A binder for phosphopantetheine adenylyltransferase from Granulicatella faces a mixed chemical problem. The site offers a strand edge whose backbone can accept a partner strand, nonpolar side chains that favor burial, and charged groups that are costly to take out of water. Every structure and binding outcome here comes from a model, and none has been measured.

Target sequence: MVKAIYAGSFDPITKGHLHLIQRATVLFDEVIVLISHNHQKQYTLTKEERVQTVQKAVSNWENVRVVVQDGGLTVEAAKQLGATVLLRGVRNSQDLELEKTLAYHNHRLDENIETVLLISEPAYEYVSSTMVKELAKFGGEFESFVPESVAEILEKRYAGQECQQMTLQERSE

Starting binder, a 66-residue minibinder: RRLFDYIFEVTVDGRLRIVQFATSLEKLKRVFPNATANDDGDEVTIRPPNADGDDDDVLVGRIRRQ

Co-folded model of the target and the binder:
Amino acid sequence: MVKAIYAGSFDPITKGHLHLIQRATVLFDEVIVLISHNHQKQYTLTKEERVQTVQKAVSNWENVRVVVQDGGLTVEAAKQLGATVLLRGVRNSQDLELEKTLAYHNHRLDENIETVLLISEPAYEYVSSTMVKELAKFGGEFESFVPESVAEILEKRYAGQECQQMTLQERSE
Amino acid sequence: RRLFDYIFEVTVDGRLRIVQFATSLEKLKRVFPNATANDDGDEVTIRPPNADGDDDDVLVGRIRRQ
């Protein structure tokens, strides 16, 4: 039985993340989606919002479970959870040397953990949490890149801020 | 000197989709326990555990020694 771990902030989870998770559900007996939370970082979604949206988004896959990590190394979480495969999503093959370096460092931390890179399909190559947040903040279309529950949260998060920014800019003309 | 002795690559429809950097062939088999190599040892067939149908989603990849 091979368990794989897929770590991220998921702030928010995107359809790019979901497509990689879907591929992982076929490749491995179990997929652990690890929600990393670092108290020193500011997130757009709360920890509870990230957990809820991830759980809802993966609920149709019976071999996927969601775990939260409050600080620490991904390799340590993998050891505690019995995962021997660390999954990395890669947008394109140009980043492979960087990912090889990261895989080396994780292997040094625990030689029983293997890194597998999943390269994004062209449709998802440019989908990221950062891109989604930028679009939502400035009134761009973002809903097609995320689950509906994420779209609802981001709409509430930025509705008042968008109005204030437009009002100030129009006054300065 | 290389960081890993082996590179396993899976290409689907001419596009690279999966990569594993491994220090040994044993490490590659821990990830893909149903993998079988051809006679030359440079082509590996993987049957994913949760593929629909017995052989429909078989993956074929290549192993390179660095």
């Amino acid at each position: 039985m091979v368990k794989a771990i897929y770590a991220g902030s998921f702030d928010p989870i995107t359809k790019g993340h979901l497509h990689l998770i879907q591929r992982a559900t076929v490749l491995f007996d179990e997929v652990i989606v690890l929600i990393s939370h670092n108290h020193q970082k500011q997130y757009t979604l709360t920890k509870e919002e990230r957990v809820q949206t991830v759980q809802k988004a993966v609920s149709n896959w019976e071999n996927v479970r969601v775990v939260v990590q409050d600080g620490g190394l991904t390799v340590e979480a993998a050891k505690q959870l019995g995962a021997t495969v660390l999954l990395r999503g890669v947008r394109n093959s140009q980043d492979l040397e960087l990912e090889k370096t990261l895989a080396y460092h994780n292997h040094r931390l625990d030689e029983n953990i293997e890194t597998v890179l999943l390269i994004s399909e062209p449709a998802y190559e440019y989908v990221s949490s950062t891109m989604v947040k930028e679009l939502a903040k400035f009134g761009g279309e973002f809903e097609s890149f995320v689950p509906e529950s994420v779209a609802e949260i981001l709409e509430k998060r930025y509705a008042g801020q968008e109005c204030q920014q437009m009002t100030l800019q129009e006054r300065s003309e | 000197r290389r960081l890993f002795d082996y590179i396993f690559e899976v290409t689907v429809d001419g596009r690279l989709r999966i990569v594993q950097f491994a220090t040994s062939l044993e490490k590659l088999k821990r990830v893909f326990p149903n993998a079988t190599a051809n006679d030359d040892g440079d082509e590996v067939t993987i049957r994913p555990p949760n593929a629909d149908g017995d052989d429909d989603d078989v993956l074929v990849g290549r192993i390179r020694r660095q």

The binder's second strand pairs with target Leu117 and Ile119, its first helix lies near target Glu114, and its loops reach target Leu27, Phe28 and Tyr104. All mutations are in the binder. Each design is made from, and compared with, the best so far, called the working design.

Design 1 combines p.Arg17Val, p.Leu25Arg and p.Asp56Glu. Binder Arg17, in the second strand, forms a salt bridge with target Glu121; helix residue Leu25 and loop residue Asp56 have no lasting target contact. Do these mutations confer improved predicted recognition of the target?

Result: Yes, predicted recognition improves, and all three carry forward into the working design. Val17 loses the salt bridge but keeps the backbone hydrogen bonds to target Arg23 and Ile119, while binder Arg15 now pairs with Glu121. Valine's preference for strands may help, though its contribution is not isolated.

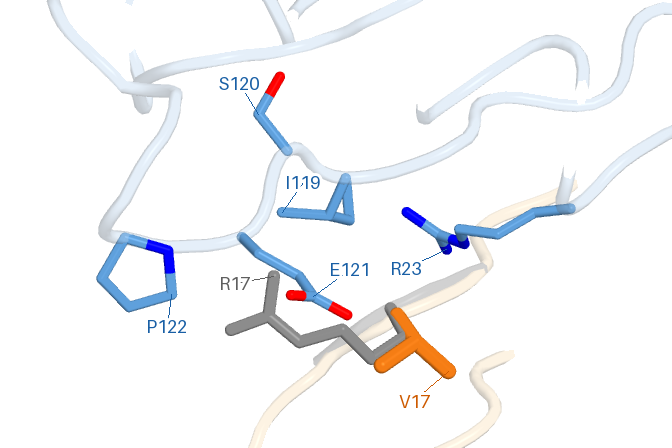
Mutation p.Arg17Val near target Arg23, Ile119 and Glu121, with the old side chain gray, the new one orange and target residues blue. Only one of the repeated predictions is pictured each time, with dashes for its possible hydrogen bonds; some don't hold up in repeat predictions, and the text doesn't count them.

Design 2 carries p.Leu16Val, p.Pro33Lys and p.Leu59Trp. Strand residues Leu16 and Leu59 respectively rest on target Ile119 and graze target Leu27; loop residue Pro33 meets target Val2. Is predicted binding worse or better?

Result: Worse. Lys33 hydrogen-bonds through its backbone to target Leu27, and Trp59 reaches target Arg23 and Leu27. However, Val16 hardly reaches Ile119, and the binder's helix loses contact with target Phe28, Val85 and Asn112, which may outweigh the gains.

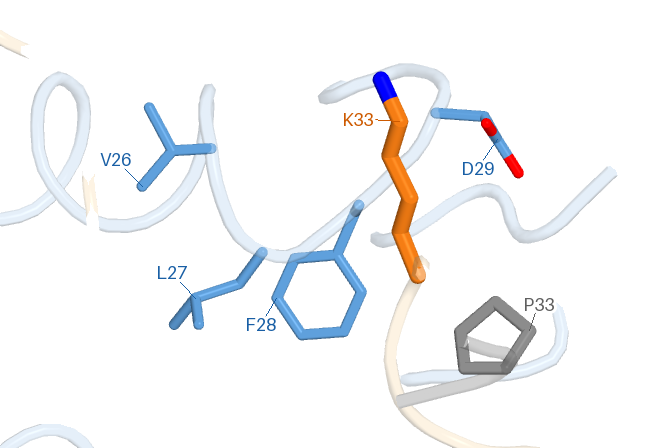
Mutation p.Pro33Lys near target Leu27, Phe28 and Asp29, with the old binder overlaid on the new pose.

Design 3 brings p.Arg15Val, p.Leu16Val and p.Pro48Val. In the second strand, Arg15 contacts target Glu121 and Pro122, and Leu16 target Ile119; loop residue Pro48 covers target Val26 and Leu27. Do these mutations improve predicted binding?

Result: No, they make it far worse, and the model cannot place the binder reliably. Losing a charge pair, shortening a nonpolar side chain and loosening a loop could each contribute.

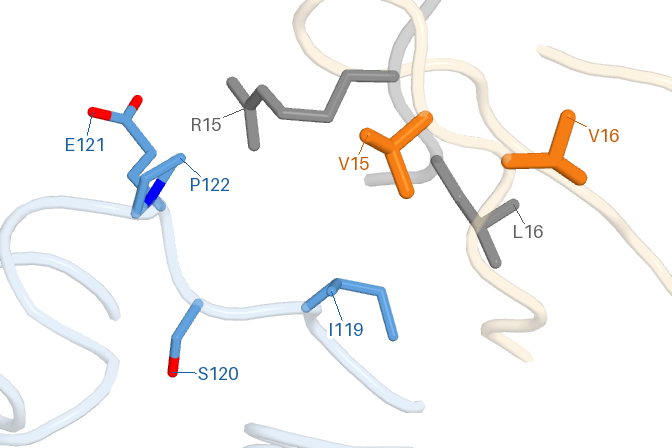
Mutations p.Arg15Val and p.Leu16Val near target Ile119, Glu121 and Pro122, overlaid on the earlier pose.

Design 4 has p.Val17Arg, p.Lys27Arg, p.Arg47Pro and p.Glu56Asp. Val17 makes its backbone bonds, and helix residue Lys27 touches target His107, Glu111 and Glu114. Loop residues Arg47 and Glu56 make no stable contact. Is this variant predicted to retain less affinity than the working design?

Result: Yes, far less predicted affinity. The binder shifts, and Arg17 does not recover its salt bridge. Arg27 pairs with target Glu114 but leaves His107. Binder Pro48 loses target Val26 and Leu27, perhaps because the neighboring Pro47 reshapes the loop.

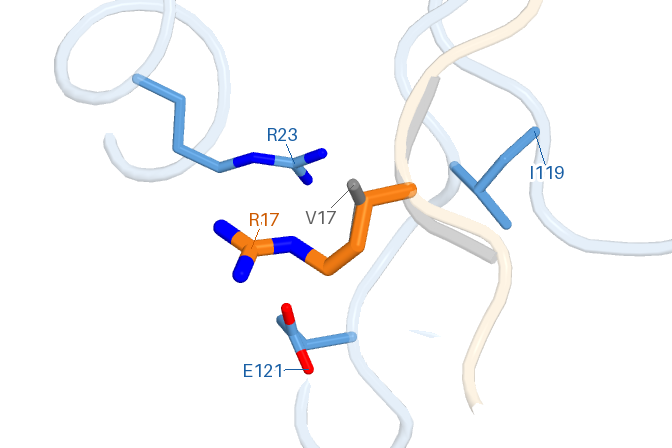
Mutation p.Val17Arg near target Arg23, Ile119 and Glu121.

Design 5 introduces p.Arg15Pro, p.Val17Asp and p.Leu59Lys, all in strands. Arg15 pairs with target Glu121, Val17 bonds to target Arg23 and Ile119, and Leu59 brushes target Leu27. Is improved recognition predicted?

Result: No, predicted recognition worsens sharply, with no dependable placement. Proline and aspartate both suit strands poorly, so they may undermine the pairing edge.

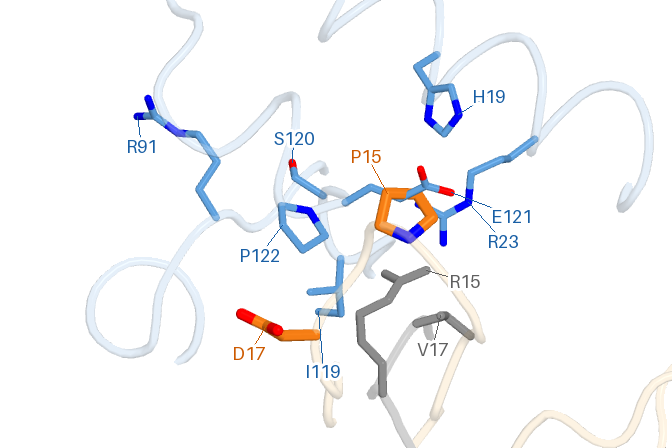
Mutations p.Arg15Pro and p.Val17Asp near target Arg23, Ile119 and Glu121, overlaid on the earlier pose.

Design 6 contains p.Leu3Met, p.Phe21Tyr, p.Arg30Glu and p.Ala51Arg. Loop residue Leu3 meets target Lys100 and Tyr104, and strand residue Phe21 target Lys100 and Leu117. Helix residue Arg30 hydrogen-bonds to target Asn112, while loop residue Ala51 skims target Val26. Is modelled binding worse or better?

Result: Far worse, and the binder's position is uncertain. Tyr21 may bring a hydroxyl into nonpolar surroundings, and Glu30 may be repelled by nearby target glutamates.

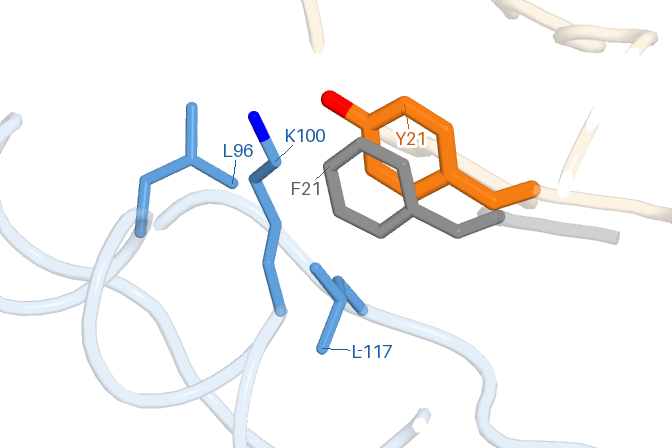
Mutation p.Phe21Tyr near target Leu96, Lys100 and Leu117.

Design 7 joins p.Val19Trp, p.Ala22Gln and p.Pro49Asn. In the second strand, Val19 sits against target Leu96 and Leu117, and Ala22 grazes target Glu114. Loop residue Pro49 spans target Leu27, Phe28 and Asp29. Does predicted binding improve?

Result: No, it becomes far worse, and no trustworthy complex emerges. Tryptophan may be too bulky where Val19's backbone must stay close enough to bond with target Leu117.

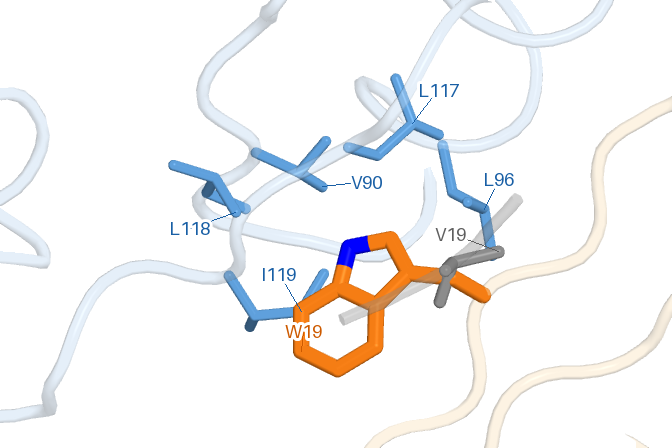
Mutation p.Val19Trp near target Leu96, Leu117 and Ile119, overlaid on the earlier pose.

Design 8 makes p.Leu16Thr, p.Pro49Ser and p.Ala51Glu. Leu16 contacts target Ile119, Pro49 lies over target Leu27 to Asp29, and Ala51 skims target Val26. Does the variant retain less predicted affinity?

Result: Yes, far less is predicted, with no reliable binding position. Threonine and serine offer less nonpolar surface, and Glu51 adds negative charge near a target loop containing Asp29; any of these could matter.

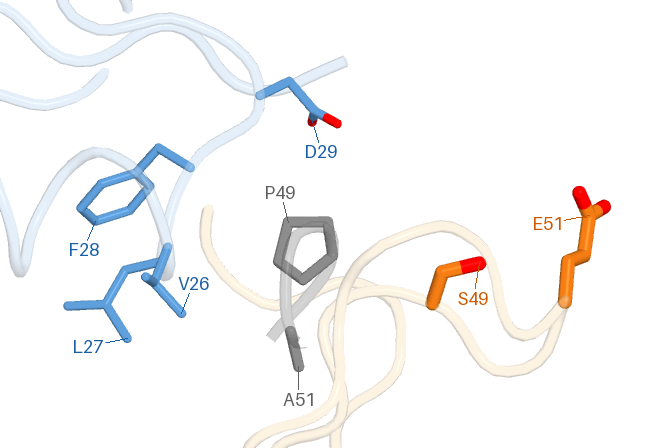
Mutations p.Pro49Ser and p.Ala51Glu near target Val26 to Asp29, overlaid on the earlier pose.

Design 9 carries p.Arg15Pro, p.Leu16His, p.Phe32Trp and p.Pro49Arg. Arg15 and Leu16 contact target Glu121 and Ile119 respectively, while loop residues Phe32 and Pro49 both touch target Phe28. Do the mutations confer improved predicted recognition?

Result: No, predicted recognition worsens. Trp32 spreads onto target Leu27 and Val116, and Arg49 hydrogen-bonds to the backbone of target Thr25 and Val26. Yet positions 15 and 16 largely disengage, and binder Val31 loses target Phe28 and Val116, possibly crowded out by the tryptophan.

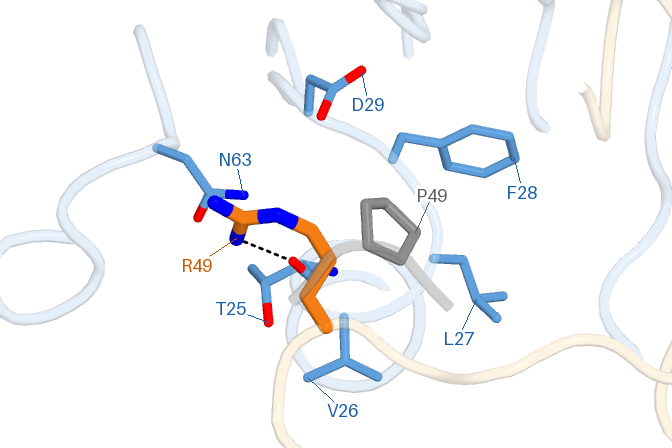
Mutation p.Pro49Arg near target Thr25, Val26, Phe28 and Asp29.

Design 10 combines p.Arg15Lys, p.Ile18Met and p.Phe32Met. Arg15 pairs with target Glu121, strand residue Ile18 touches target Leu27, and Phe32 touches target Phe28. Is computed binding worse or better?

Result: Worse. Lys15 keeps the charge but loses the salt bridge. Met18 trades Leu27 for target Val116 and Leu118, while Met32 meets Leu27 and Phe28. Flexible methionines may cost more to hold in place than the residues they replace.

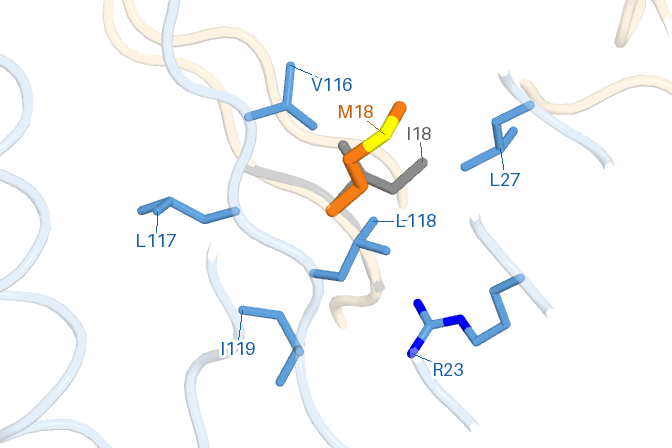
Mutation p.Ile18Met near target Leu27, Val116 and Leu118.

Design 11 has p.Phe4Ala, p.Val17Ala and p.Phe21Leu. Loop residue Phe4 lies against target Lys100, Ala103 and Tyr104, Val17 bonds through its backbone, and Phe21 meets target Lys100 and Leu117. Do these mutations improve predicted binding?

Result: No, they make it worse. Ala17 keeps the backbone bonds, but Ala4 loses steady contact and Leu21 no longer reaches target Leu117. Reduced nonpolar burial is a plausible cause.

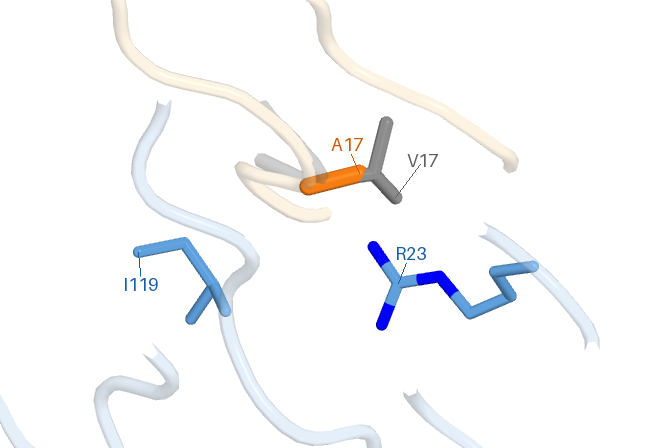
Mutation p.Val17Ala near target Arg23 and Ile119.

Design 12 brings p.Lys27Leu, p.Arg30Lys and p.Ala51Gly. Lys27 contacts target His107 and Glu114 and bonds to the backbone of target Glu111. Arg30 bonds to target Asn112, and Ala51 grazes target Val26. Is less affinity predicted than for the working design?

Result: Yes, far less is predicted, and the model settles on no convincing arrangement. Leucine has neither the charge nor the side-chain hydrogen-bond donor that this acidic patch seems to favor, although the other mutations may contribute.

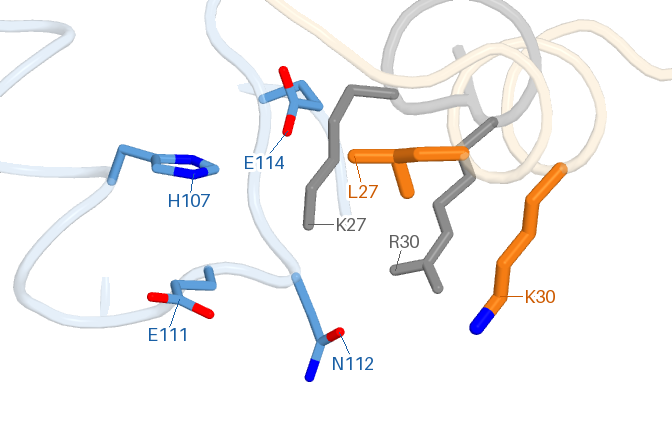
Mutations p.Lys27Leu and p.Arg30Lys near target His107, Glu111, Asn112 and Glu114, overlaid on the earlier pose.

Design 13 contains p.Leu16Met, p.Val17Leu, p.Phe21Gly and p.Pro33Arg. Leu16 and Val17 engage target Ile119, Phe21 rests on target Lys100 and Leu117, and Pro33 touches target Val2. Does predicted recognition improve?

Result: No, it worsens greatly. Arg33 gains a salt bridge with target Asp29, but the binder moves: Leu17 loses the backbone bonds, binder Ile18 now bonds to target Leu117, and binder Arg15 approaches the like-charged target Arg23. Removing Phe21's ring may let the strand slip.

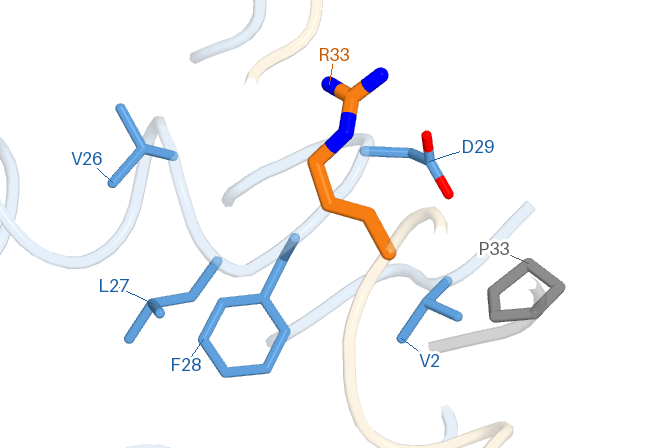
Mutation p.Pro33Arg near target Val2, Leu27 and Asp29, with the old binder overlaid on the new pose.

Design 14 introduces p.Leu3Ala, p.Arg15Glu and p.Val17Lys. Leu3 touches target Lys100 and Tyr104, Arg15 pairs with target Glu121, and Val17 bonds to target Arg23 and Ile119. Is predicted binding worse or better?

Result: Far worse, without a credible placement. In the earlier arrangement, Glu15 would face target Glu121 and Lys17 would lie near target Arg23, so repulsion may add to the loss of Leu3's packing.

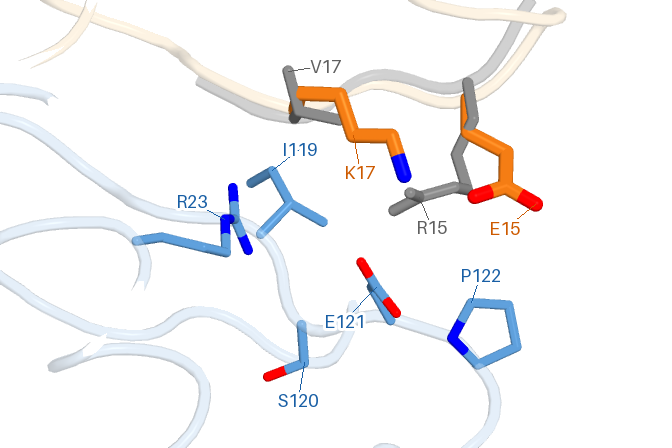
Mutations p.Val17Lys and p.Arg15Glu near target Arg23 and Glu121, overlaid on the earlier pose.

Design 15 makes p.Phe4Tyr, p.Val17Ile, p.Phe32Tyr and p.Asn50His. Phe4 meets target Tyr104 and its neighbors, Val17 pairs with target Ile119, and Phe32 touches target Phe28. Loop residue Asn50 hydrogen-bonds to the backbone of target Thr25, Val26 and Phe28. Does modelled binding improve?

Result: No, it becomes far worse. The binder relocates, leaving Tyr4, Ile17 and Tyr32 without stable contacts and His50 just brushing target Arg91. Histidine may be unable to reproduce asparagine's bonding geometry, but the move obscures the cause.

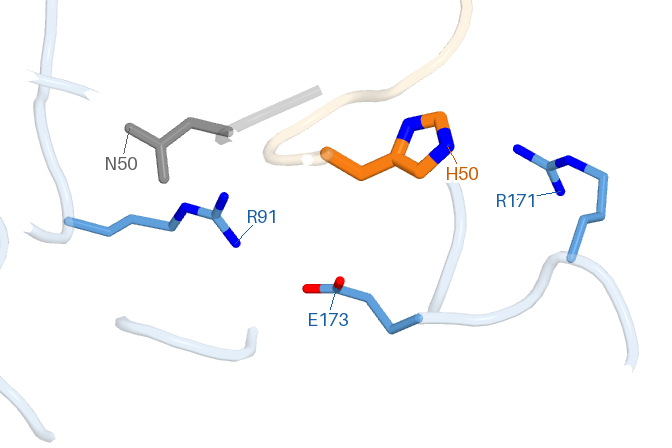
Mutation p.Asn50His near target Arg91, Arg171 and Glu173, with the old binder overlaid on the new pose.

Design 16 combines p.Arg2Pro, p.Gln20Met, p.Ala22Leu and p.Ala51Gly. Loop residue Arg2 has no lasting contact. Strand residue Gln20 hydrogen-bonds to target Glu114, which Ala22 grazes, and Ala51 skims target Val26. Does this variant retain less predicted affinity?

Result: No, it is predicted to hold more, and all four mutations enter the working design. Met20 gives up the hydrogen bond and lies against target Val116, which binder Val31 releases; binder Val19 gains target Ile119. Pro2, Leu22 and Gly51 add no contacts. Nonpolar packing along the strand may explain the gain, but no mutation is tested alone.

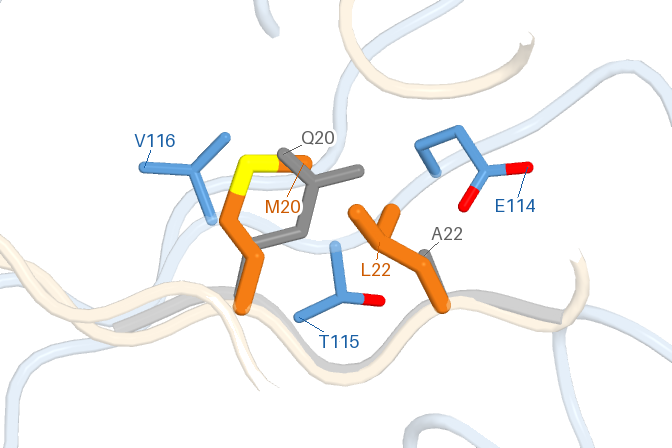
Mutations p.Gln20Met and p.Ala22Leu near target Glu114, Thr115 and Val116.

Design 17 carries p.Phe4Met, p.Arg15Lys, p.Leu22Ile and p.Gln66Glu. Phe4 contacts target Lys100, Ala103 and Tyr104, and Arg15 now rests only on target Pro122. Leu22 grazes target Glu114, and terminal Gln66 grazes Lys100. Do these mutations confer improved predicted recognition?

Result: No; predicted recognition is essentially unaffected, and the working design stays. Met4 meets target Tyr104 and His107, Glu66 forms a salt bridge with Lys100, and Lys15 and Ile22 make only glancing contact. Gains and losses may cancel.

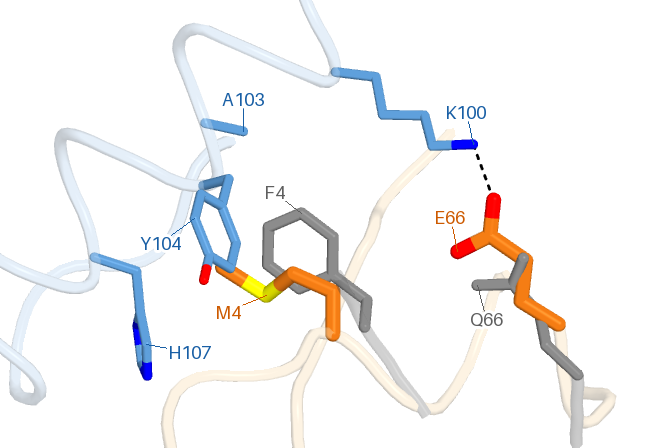
Mutations p.Phe4Met and p.Gln66Glu near target Lys100, Tyr104 and His107.

Design 18 has p.Arg15Lys, p.Val17Leu, p.Thr23Gln and p.Pro49Lys. Arg15 touches target Pro122, Val17 makes its backbone bonds, loop residue Thr23 brushes target His107, and Pro49 covers target Leu27 to Asp29. Is predicted binding worse or better?

Result: Neither; it is about unchanged, so nothing carries forward. Leu17 keeps the backbone bonds, Lys15 disengages and Gln23 remains peripheral. Lys49 adds a salt bridge with target Asp29 and a backbone bond to target Val26, perhaps offset by binder Ile18 and Pro48 losing target Leu27.

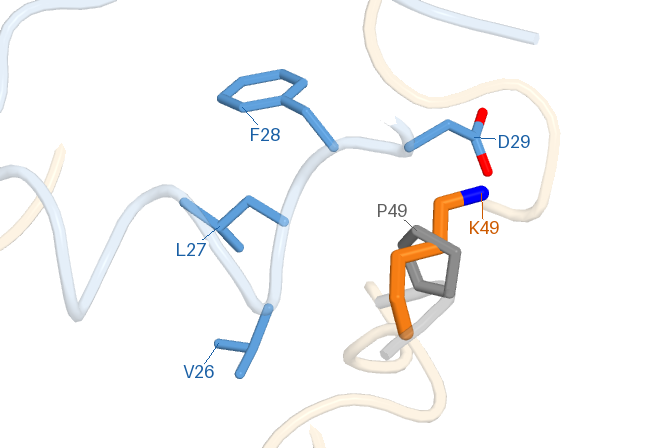
Mutation p.Pro49Lys near target Val26, Leu27, Phe28 and Asp29.

The best overall is design 16, which includes the mutations of design 1. It is predicted to bind better than the starting binder, with a confidently modelled interface.

Final sequence: RPLFDYIFEVTVDGRLVIVMFLTSREKLKRVFPNATANDDGDEVTIRPPNGDGDDEDVLVGRIRRQ

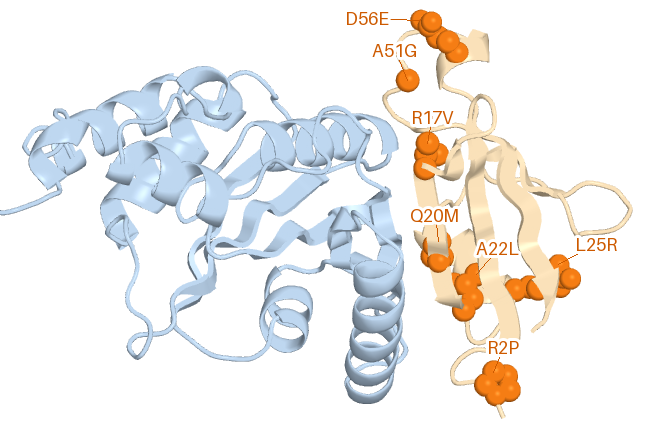
The final complex, with the target pale blue, the binder pale orange and side chains that differ from the start as orange spheres.

The predictions favor a binder strand whose positions 17 and 19 pair with target Ile119 and Leu117. Valine suits both, though leucine at 17 also appears in a neutral design. Nonpolar side chains line this strand: Leu16 against target Ile119, Ile18 against Leu27, Met20 against Val116, and Phe21 against Leu96, Lys100 and Leu117. Binder position 4 appears to need a sizable nonpolar group, phenylalanine or methionine, for target Tyr104.

Around the strand, the predictions favor binder Lys27 beside target Glu111 and Glu114, and Arg30 bonding to target Asn112. Binder Val31, Phe32, Pro48 and Pro49 cover the patch around target Leu27 and Phe28, with Asn50 bonding to its backbone. Lysine at 49 appears tolerable.

The predictions disfavor designs with a bulky residue at binder position 19, a smaller one at 21, charge at 17, or an acid at 15 facing target Glu121. An added salt bridge alone is no assurance of better predicted binding. Because mutations always arrive in groups, these preferences for individual positions remain inferences.